Designing a minibinder for IscX

The target is the bacterial Fe-S assembly protein IscX: MTRPIPHPASRFSWDNETAIVRALEAAYPRVSRFNLTPEKLEEMIRSLPGFMNGSGPPDDDIFNRLIIQWIDLDEDDDDGRWDAGA

The starting binder is: DRESRRRRLRRYRRFFYKIFKALLKKILRKIKRRGDDELVEFIEELLEEVEEAEEEEEEEVEDEDEIERKAIRLMRKILKLLKIVIRIVIRRRR

A model of the two together, with the target as the first chain:
């Protein structure tokens, strides 16, 4: 008898932006971050493993903060994700 | 529903300006390491234009067409810059 192994030990929600950004990079390492809309980003976040979908985003500006943080993760990478998208 | 469309377009422009700023800052760091002073100046000017456009989005603007035209012009400049940067990266990989 096999049990499902829960991969993420922690759960997170809109109040933990660092966890969201880490999860986005882990789940979508090759997605172009430069072609997203706020609606698409929300959809991607709500689909993250461990994300708790109990409430809506706290404000409209959260997506602006999240996209900047996600883009900043690959700082100083000469061969980073520049080739992965347009 | 024209007011709803206007609010969505403004939300999208604000979101894209945040992306453009972050992108331009990353490109600027890479280009400064190469010593390309002309391209550095171009990127710094473009960054100032994006910051100005972002500030204008926080004000009520009478000429919606002018704001839209400015956004399109900025997008075209950034896409032109991306093509240049991609060619630089591709040459290093070949």

All structures here are computed, so every effect on binding is a prediction rather than a measurement.

Q: What does Tyr12Arg do in the binder's first helix?

A: Predicted binding is improved. Tyr12 lies against target Pro38 and Glu39 and hydrogen-bonds to the glutamate. Arg12 rests on target Thr37 and forms a salt bridge with Glu39, so a charged partner probably suits this acidic spot better than a neutral one. The mutant becomes the parent, the design that later mutants are built on and compared with.

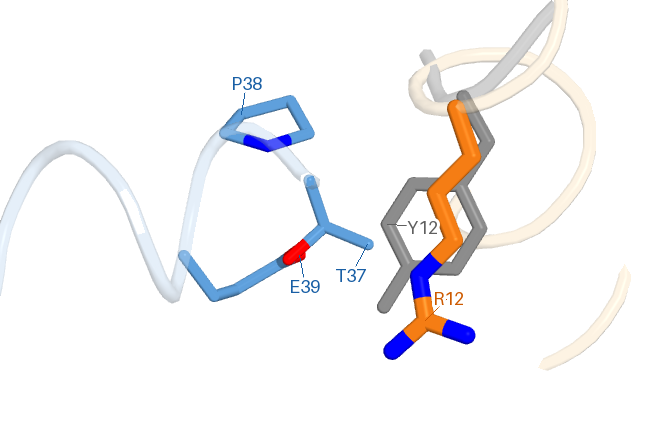
Tyr12Arg beside target Thr37, Pro38 and Glu39, with the old side chain gray, the new one orange and target residues blue. These views use one predicted model apiece and draw its polar contacts as dashes; a bond that most other predictions lack is treated as absent in the text.

Q: How does Phe15Tyr + Ile19Val + Ala22Val + Leu23Ala, all in helix 1, fare?

A: It is strongly disfavored by the calculation, which finds no reliable docking position. In the parent, Phe15 sits among target Leu36, Thr37, Pro38, Leu41, Phe63, Asn64 and Ile67, while the other three residues cover target Phe34, Ile67 and Ile71. Adding a hydroxyl to a largely nonpolar pocket while reshaping its neighbors may spoil the fit, but no single mutation can be blamed. The parent stays.

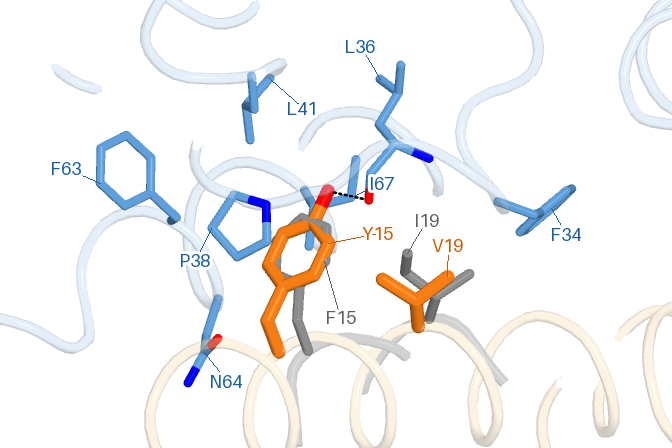
Phe15Tyr and Ile19Val with target Phe34, Leu36, Pro38, Leu41, Phe63, Asn64 and Ile67.

Q: What happens with Lys18Arg, in the same helix?

A: Predicted binding is reduced, and the mutation is dropped. Lys18 lies along target Asn64 and Ile68, whereas the mutant cannot be placed with confidence. The charge is the same, so the bulkier end of arginine may be the difficulty.

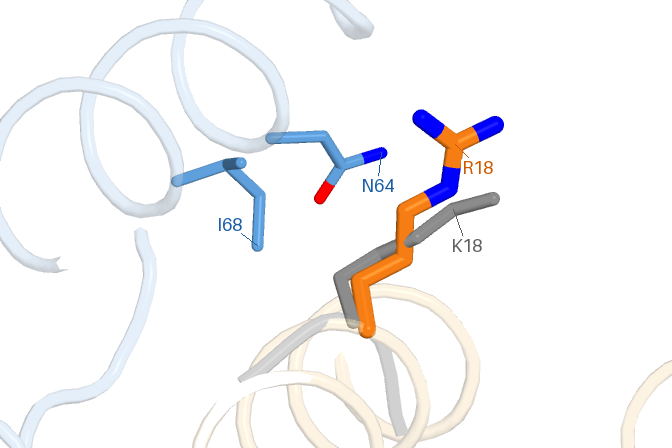
Lys18Arg next to target Asn64 and Ile68.

Q: And Lys26Ile, two turns farther along?

A: This mutant underperforms badly in silico and is set aside. Lys26 leans on target Ile71 and hydrogen-bonds to the backbone of Ile71 and Asp74. Isoleucine has no side-chain donor to make those bonds, which plausibly explains why no dependable complex emerges.

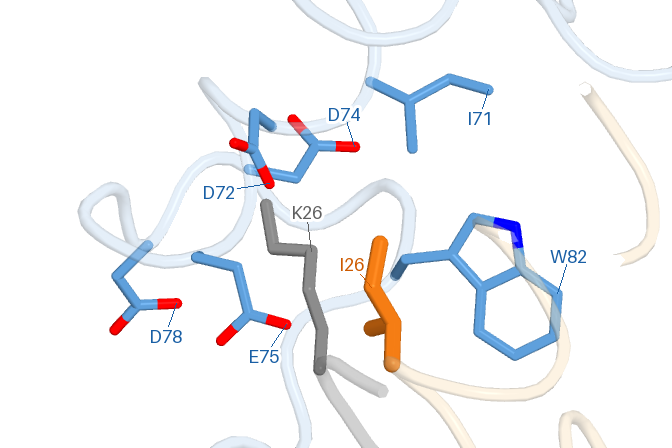
Lys26Ile with target Ile71, Asp72, Asp74, Glu75, Asp78 and Trp82.

Q: What comes of Arg11Tyr + Lys26Glu + Leu82Val + Ile90Lys, spread over helices 1 and 3?

A: Predicted binding is greatly reduced, with no trustworthy arrangement of the two chains. The parent's Arg11 touches target Pro38 and pairs with Glu39, and Lys26 supplies its backbone hydrogen bonds. Binder Leu82 only grazes target Phe34 and Trp82, and Ile90 has no lasting contact. Losing two basic anchors against an acidic target is a likely cause, though the four effects cannot be separated. None is kept.

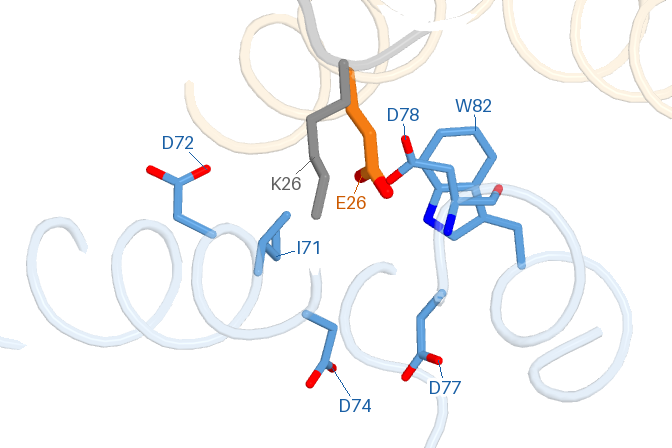
Lys26Glu, laid onto the earlier design's pose, with target Ile71, Asp72, Asp74, Asp77, Asp78 and Trp82.

Q: What is the effect of Ile19Ser in the middle of helix 1?

A: It outperforms the parent in silico and replaces it. Ile19 touches target Phe34, Ile67 and Ile71, and serine keeps only Ile67. Elsewhere, binder Arg12 gains contact with target Pro38, and binder Ile86 with target Trp82. Removing a branched side chain may let the helices settle differently, although the contacts alone do not account for the gain.

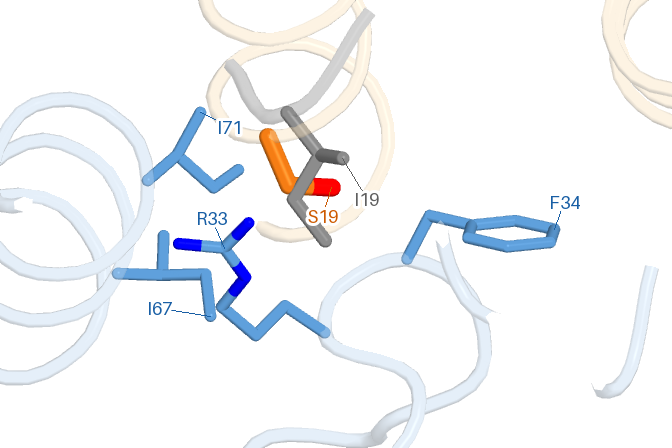
Ile19Ser among target Arg33, Phe34, Ile67 and Ile71.

Q: How does the design respond to Phe15Asp?

A: The calculation strongly disfavors it, and the parent stands. The phenylalanine ring contacts target Leu36, Thr37, Pro38, Leu41, Phe63 and Ile67, but with aspartate the binder has no convincing placement. A short, charged side chain would leave this greasy pocket underfilled and be costly to bury.

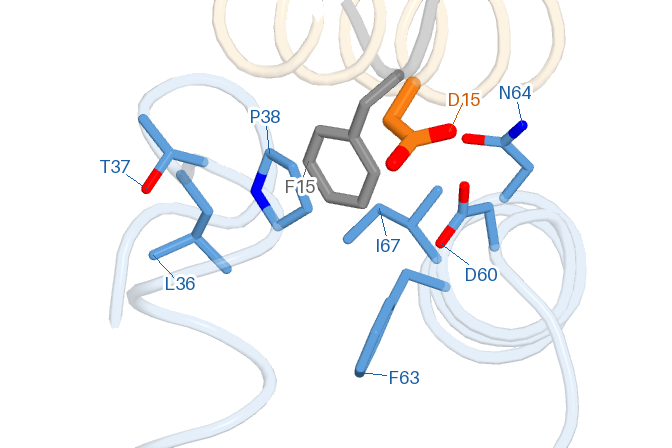
Phe15Asp, laid onto the earlier design's pose, with target Leu36, Thr37, Pro38, Asp60, Phe63, Asn64 and Ile67.

Q: What about Phe15Ser?

A: Predicted binding is again sharply reduced, the docking is uncertain, and Phe15 is retained. Serine is neutral, so negative charge cannot be the whole problem at this position. Both results suggest that the pocket needs a large nonpolar occupant.

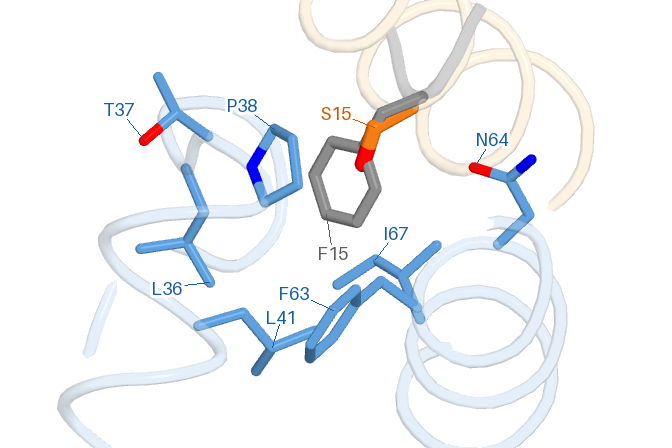
Phe15Ser, laid onto the earlier design's pose, with target Leu36, Thr37, Pro38, Leu41, Phe63, Asn64 and Ile67.

Q: Where does Lys18Ala + Ile78Val + Leu79Glu + Ile86Lys lead, with the last three in helix 3?

A: The combination is favored by the calculation, and all four mutations enter the parent. Ala18 keeps lysine's contacts with target Asn64 and Ile68. Val78 reaches target Phe34, which Ile78 does not steadily do, Glu79 stays against that ring as Leu79 does, and binder Met75 joins them. Lys86 trades isoleucine's contact with target Trp82 for a faint one with Asp83. Fuller coverage of target Phe34 may help, but the credit belongs to the set.

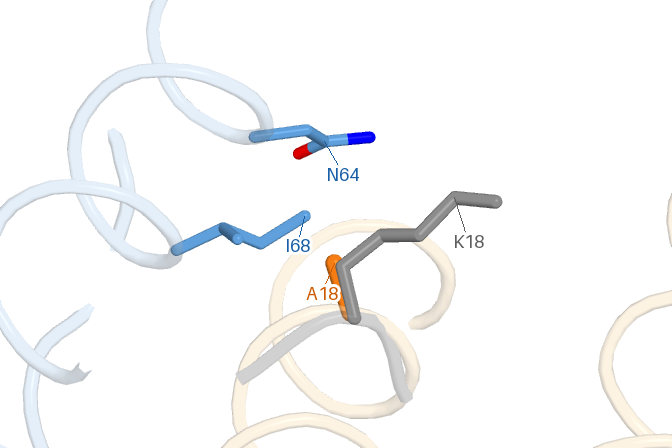
Lys18Ala next to target Asn64 and Ile68.

Q: What does Lys25Arg do in helix 1?

A: Predicted binding is essentially unchanged, so the parent is kept. Neither residue makes a steady target contact, and the charge is preserved. Binder Ser19, Leu23 and Met75 lose contact with target Ile67, Ile71 and Phe34, respectively, without evident cost.

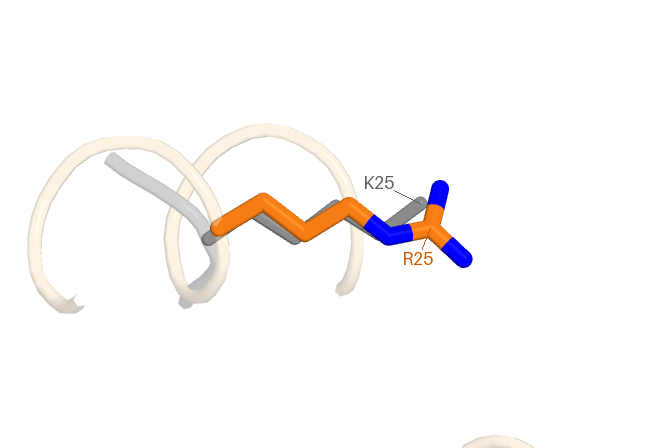
Lys25Arg, with no target residue close enough to be drawn.

Q: How does Phe16Leu, in the same helix, compare?

A: It performs about as well as the parent in silico and is not adopted. Phe16 only brushes target Leu36 and Thr37, and leucine just as lightly brushes Phe34 and Asn35. Unlike its neighbor Phe15, this ring seems to sit at the rim, where a smaller nonpolar residue serves equally.

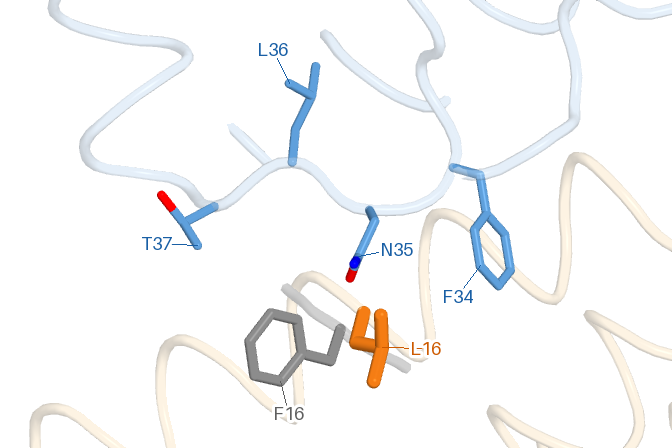
Phe16Leu with target Phe34, Asn35, Leu36 and Thr37.

Q: What follows from Phe20Leu + Arg29Gln + Lys86Ile + Arg93Glu, in helices 1 and 3?

A: Predicted binding is much reduced, and the set is discarded. Leu20 retains only a trace of Phe20's contact with target Phe34. The light touches of Arg29 on target Asp72 and Lys86 on target Asp83 vanish, while position 93 has no steady partner either way. Binder Arg11 and Val85 also leave target Phe63 and Trp82. New contacts, including a salt bridge from binder Arg33 to target Asp76, do not compensate. The drop in positive charge may matter, but no mutation is isolated.

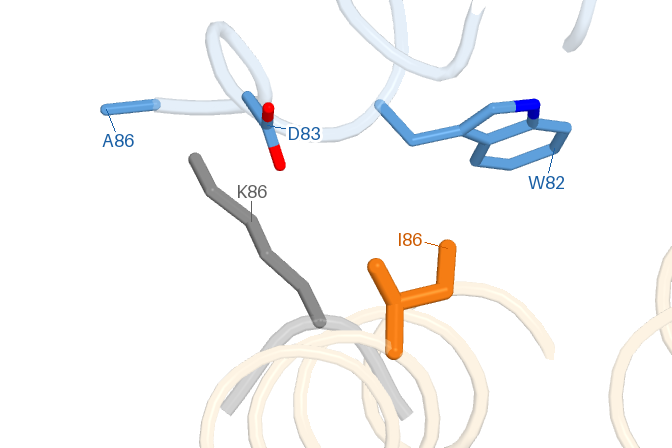
Lys86Ile near target Trp82, Asp83 and Ala86.

Q: What is the result of Met75Leu in helix 3?

A: The calculation is about neutral on it, and Met75 stays. Both side chains rest against target Phe34, suggesting that either medium-sized nonpolar residue can cover this side of the ring.

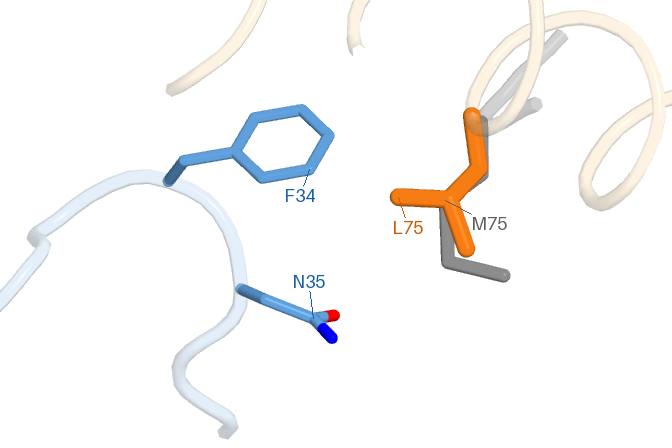
Met75Leu beside target Phe34 and Asn35.

Q: And Ser19Lys, back in helix 1?

A: Predicted binding is roughly unchanged, and serine remains. Lysine keeps the contact with target Ile67, adds Phe34, and hydrogen-bonds to the backbone of target Arg33, Phe34 and Leu36. Binder Glu79 gains target Ala84, but Leu23 and Met75 leave target Phe34, and Lys26 loses a salt bridge with target Asp74. These changes may cancel. Since long lysine matches small serine, size alone does not explain this position.

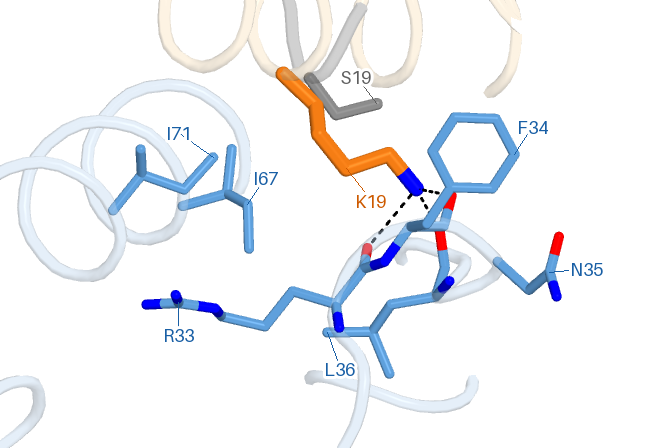
Ser19Lys with target Arg33, Phe34, Asn35, Leu36, Ile67 and Ile71.

Q: How does Ile27Gly, later in helix 1, fare?

A: Predicted binding is improved, making this the new parent. Ile27 presses against target Trp82, which glycine scarcely reaches. Binder Leu23 now meets target Ala86, Lys26 forms a salt bridge with target Asp76, and Arg29 lies against that aspartate. In exchange, Arg11 leaves target Pro38 and Phe63, and Lys26 gives up its hydrogen bond to target Ile71. Glycine usually destabilizes helices, but here the extra room may let the target's acidic loop approach the binder's basic residues.

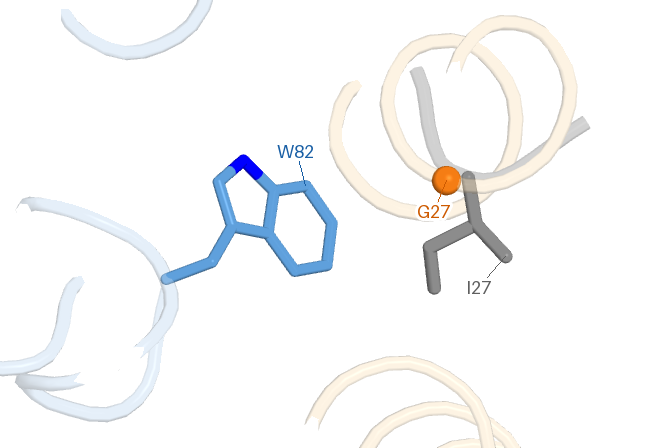
Ile27Gly beside target Trp82.

Q: What happens with Ala22Tyr, in the same helix?

A: It underperforms the parent by a wide margin in silico and is rejected. Tyrosine keeps alanine's contacts with target Ile68 and Ile71 and adds a hydrogen bond to Asp72. Binder Leu23 and Lys30 gain contacts with target Trp82 and Asp79, but Leu23 loses target Ala86, and Lys26 and Arg29 lose target Asp76. The large ring probably disturbs a close fit, at a cost its new bond cannot repay.

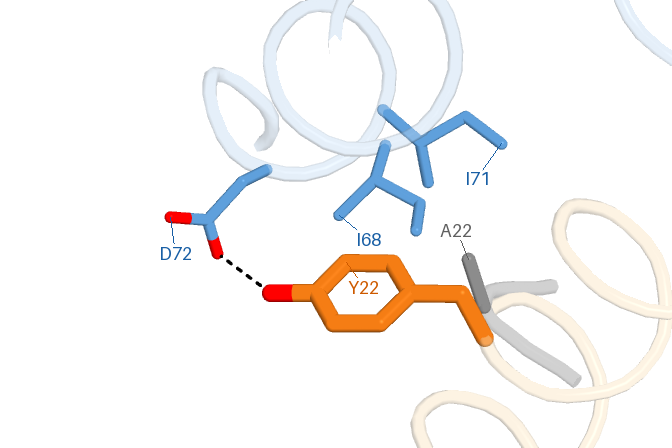
Ala22Tyr with target Ile68, Ile71 and Asp72.

Q: What does the neighboring Leu23Ile do?

A: The calculation disfavors it, so Leu23 is kept. Isoleucine still touches target Phe34 and Ile71 but exchanges Ala86 for Trp82, to which its backbone hydrogen-bonds. Binder Arg11 regains target Pro38, and Lys26 regains the Ile71 backbone. However, Lys26 comes near the like-charged target Arg33, and both it and Arg29 lose their salt bridges to target Asp76. Branching close to the backbone may shift the fit enough to upset these pairs.

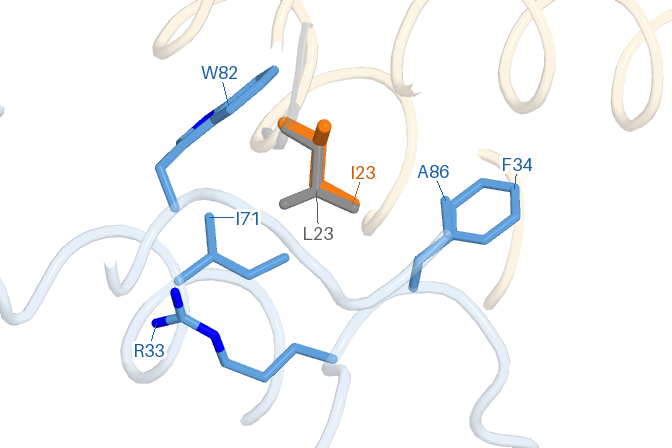
Leu23Ile with target Arg33, Phe34, Ile71, Trp82 and Ala86.

The best design overall carries Tyr12Arg + Lys18Ala + Ile19Ser + Ile27Gly + Ile78Val + Leu79Glu + Ile86Lys. It has a confidently modeled interface and far outperforms the starting binder in silico: DRESRRRRLRRRRRFFYASFKALLKKGLRKIKRRGDDELVEFIEELLEEVEEAEEEEEEEVEDEDEIERKAIRLMRKVEKLLKIVKRIVIRRRR

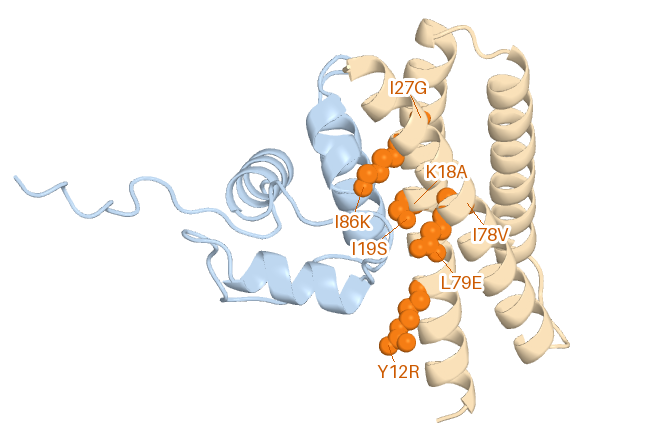
The final complex, with the target pale blue, the binder pale orange and side chains that differ from the start as orange spheres.

Q: What does IscX want from a binder?

A: The predictions favor a nonpolar center flanked by positive charge. Binder Phe15 fills the pocket around target Leu36, Pro38, Leu41, Phe63 and Ile67. Small Ala18 and Ala22 lie against target Ile68, and Leu23 spans target Phe34 and Ile71. Binder Phe20, Met75, Val78, Glu79 and Leu82 surround target Phe34, with Leu82 and Val85 covering Trp82. Serine or lysine is preferred to isoleucine at binder position 19, and glycine to isoleucine at 27.

The acidic edges suit long, basic side chains. Binder Arg11 and Arg12 pair with target Glu39, Arg14 with Asp61, Lys26 and Arg29 with Asp76, Lys30 and Arg34 with Asp79, and Arg93 with Asp83, which Lys86 also contacts. Binder positions 16, 25 and 75 tolerate the conservative swaps tried.

The calculations argue against small polar residues at binder position 15, arginine at 18, a bulky ring at 22, isoleucine at 23 and loss of the lysine at 26. An added contact deserves caution when it comes at the expense of the modeled salt bridges to target Asp76.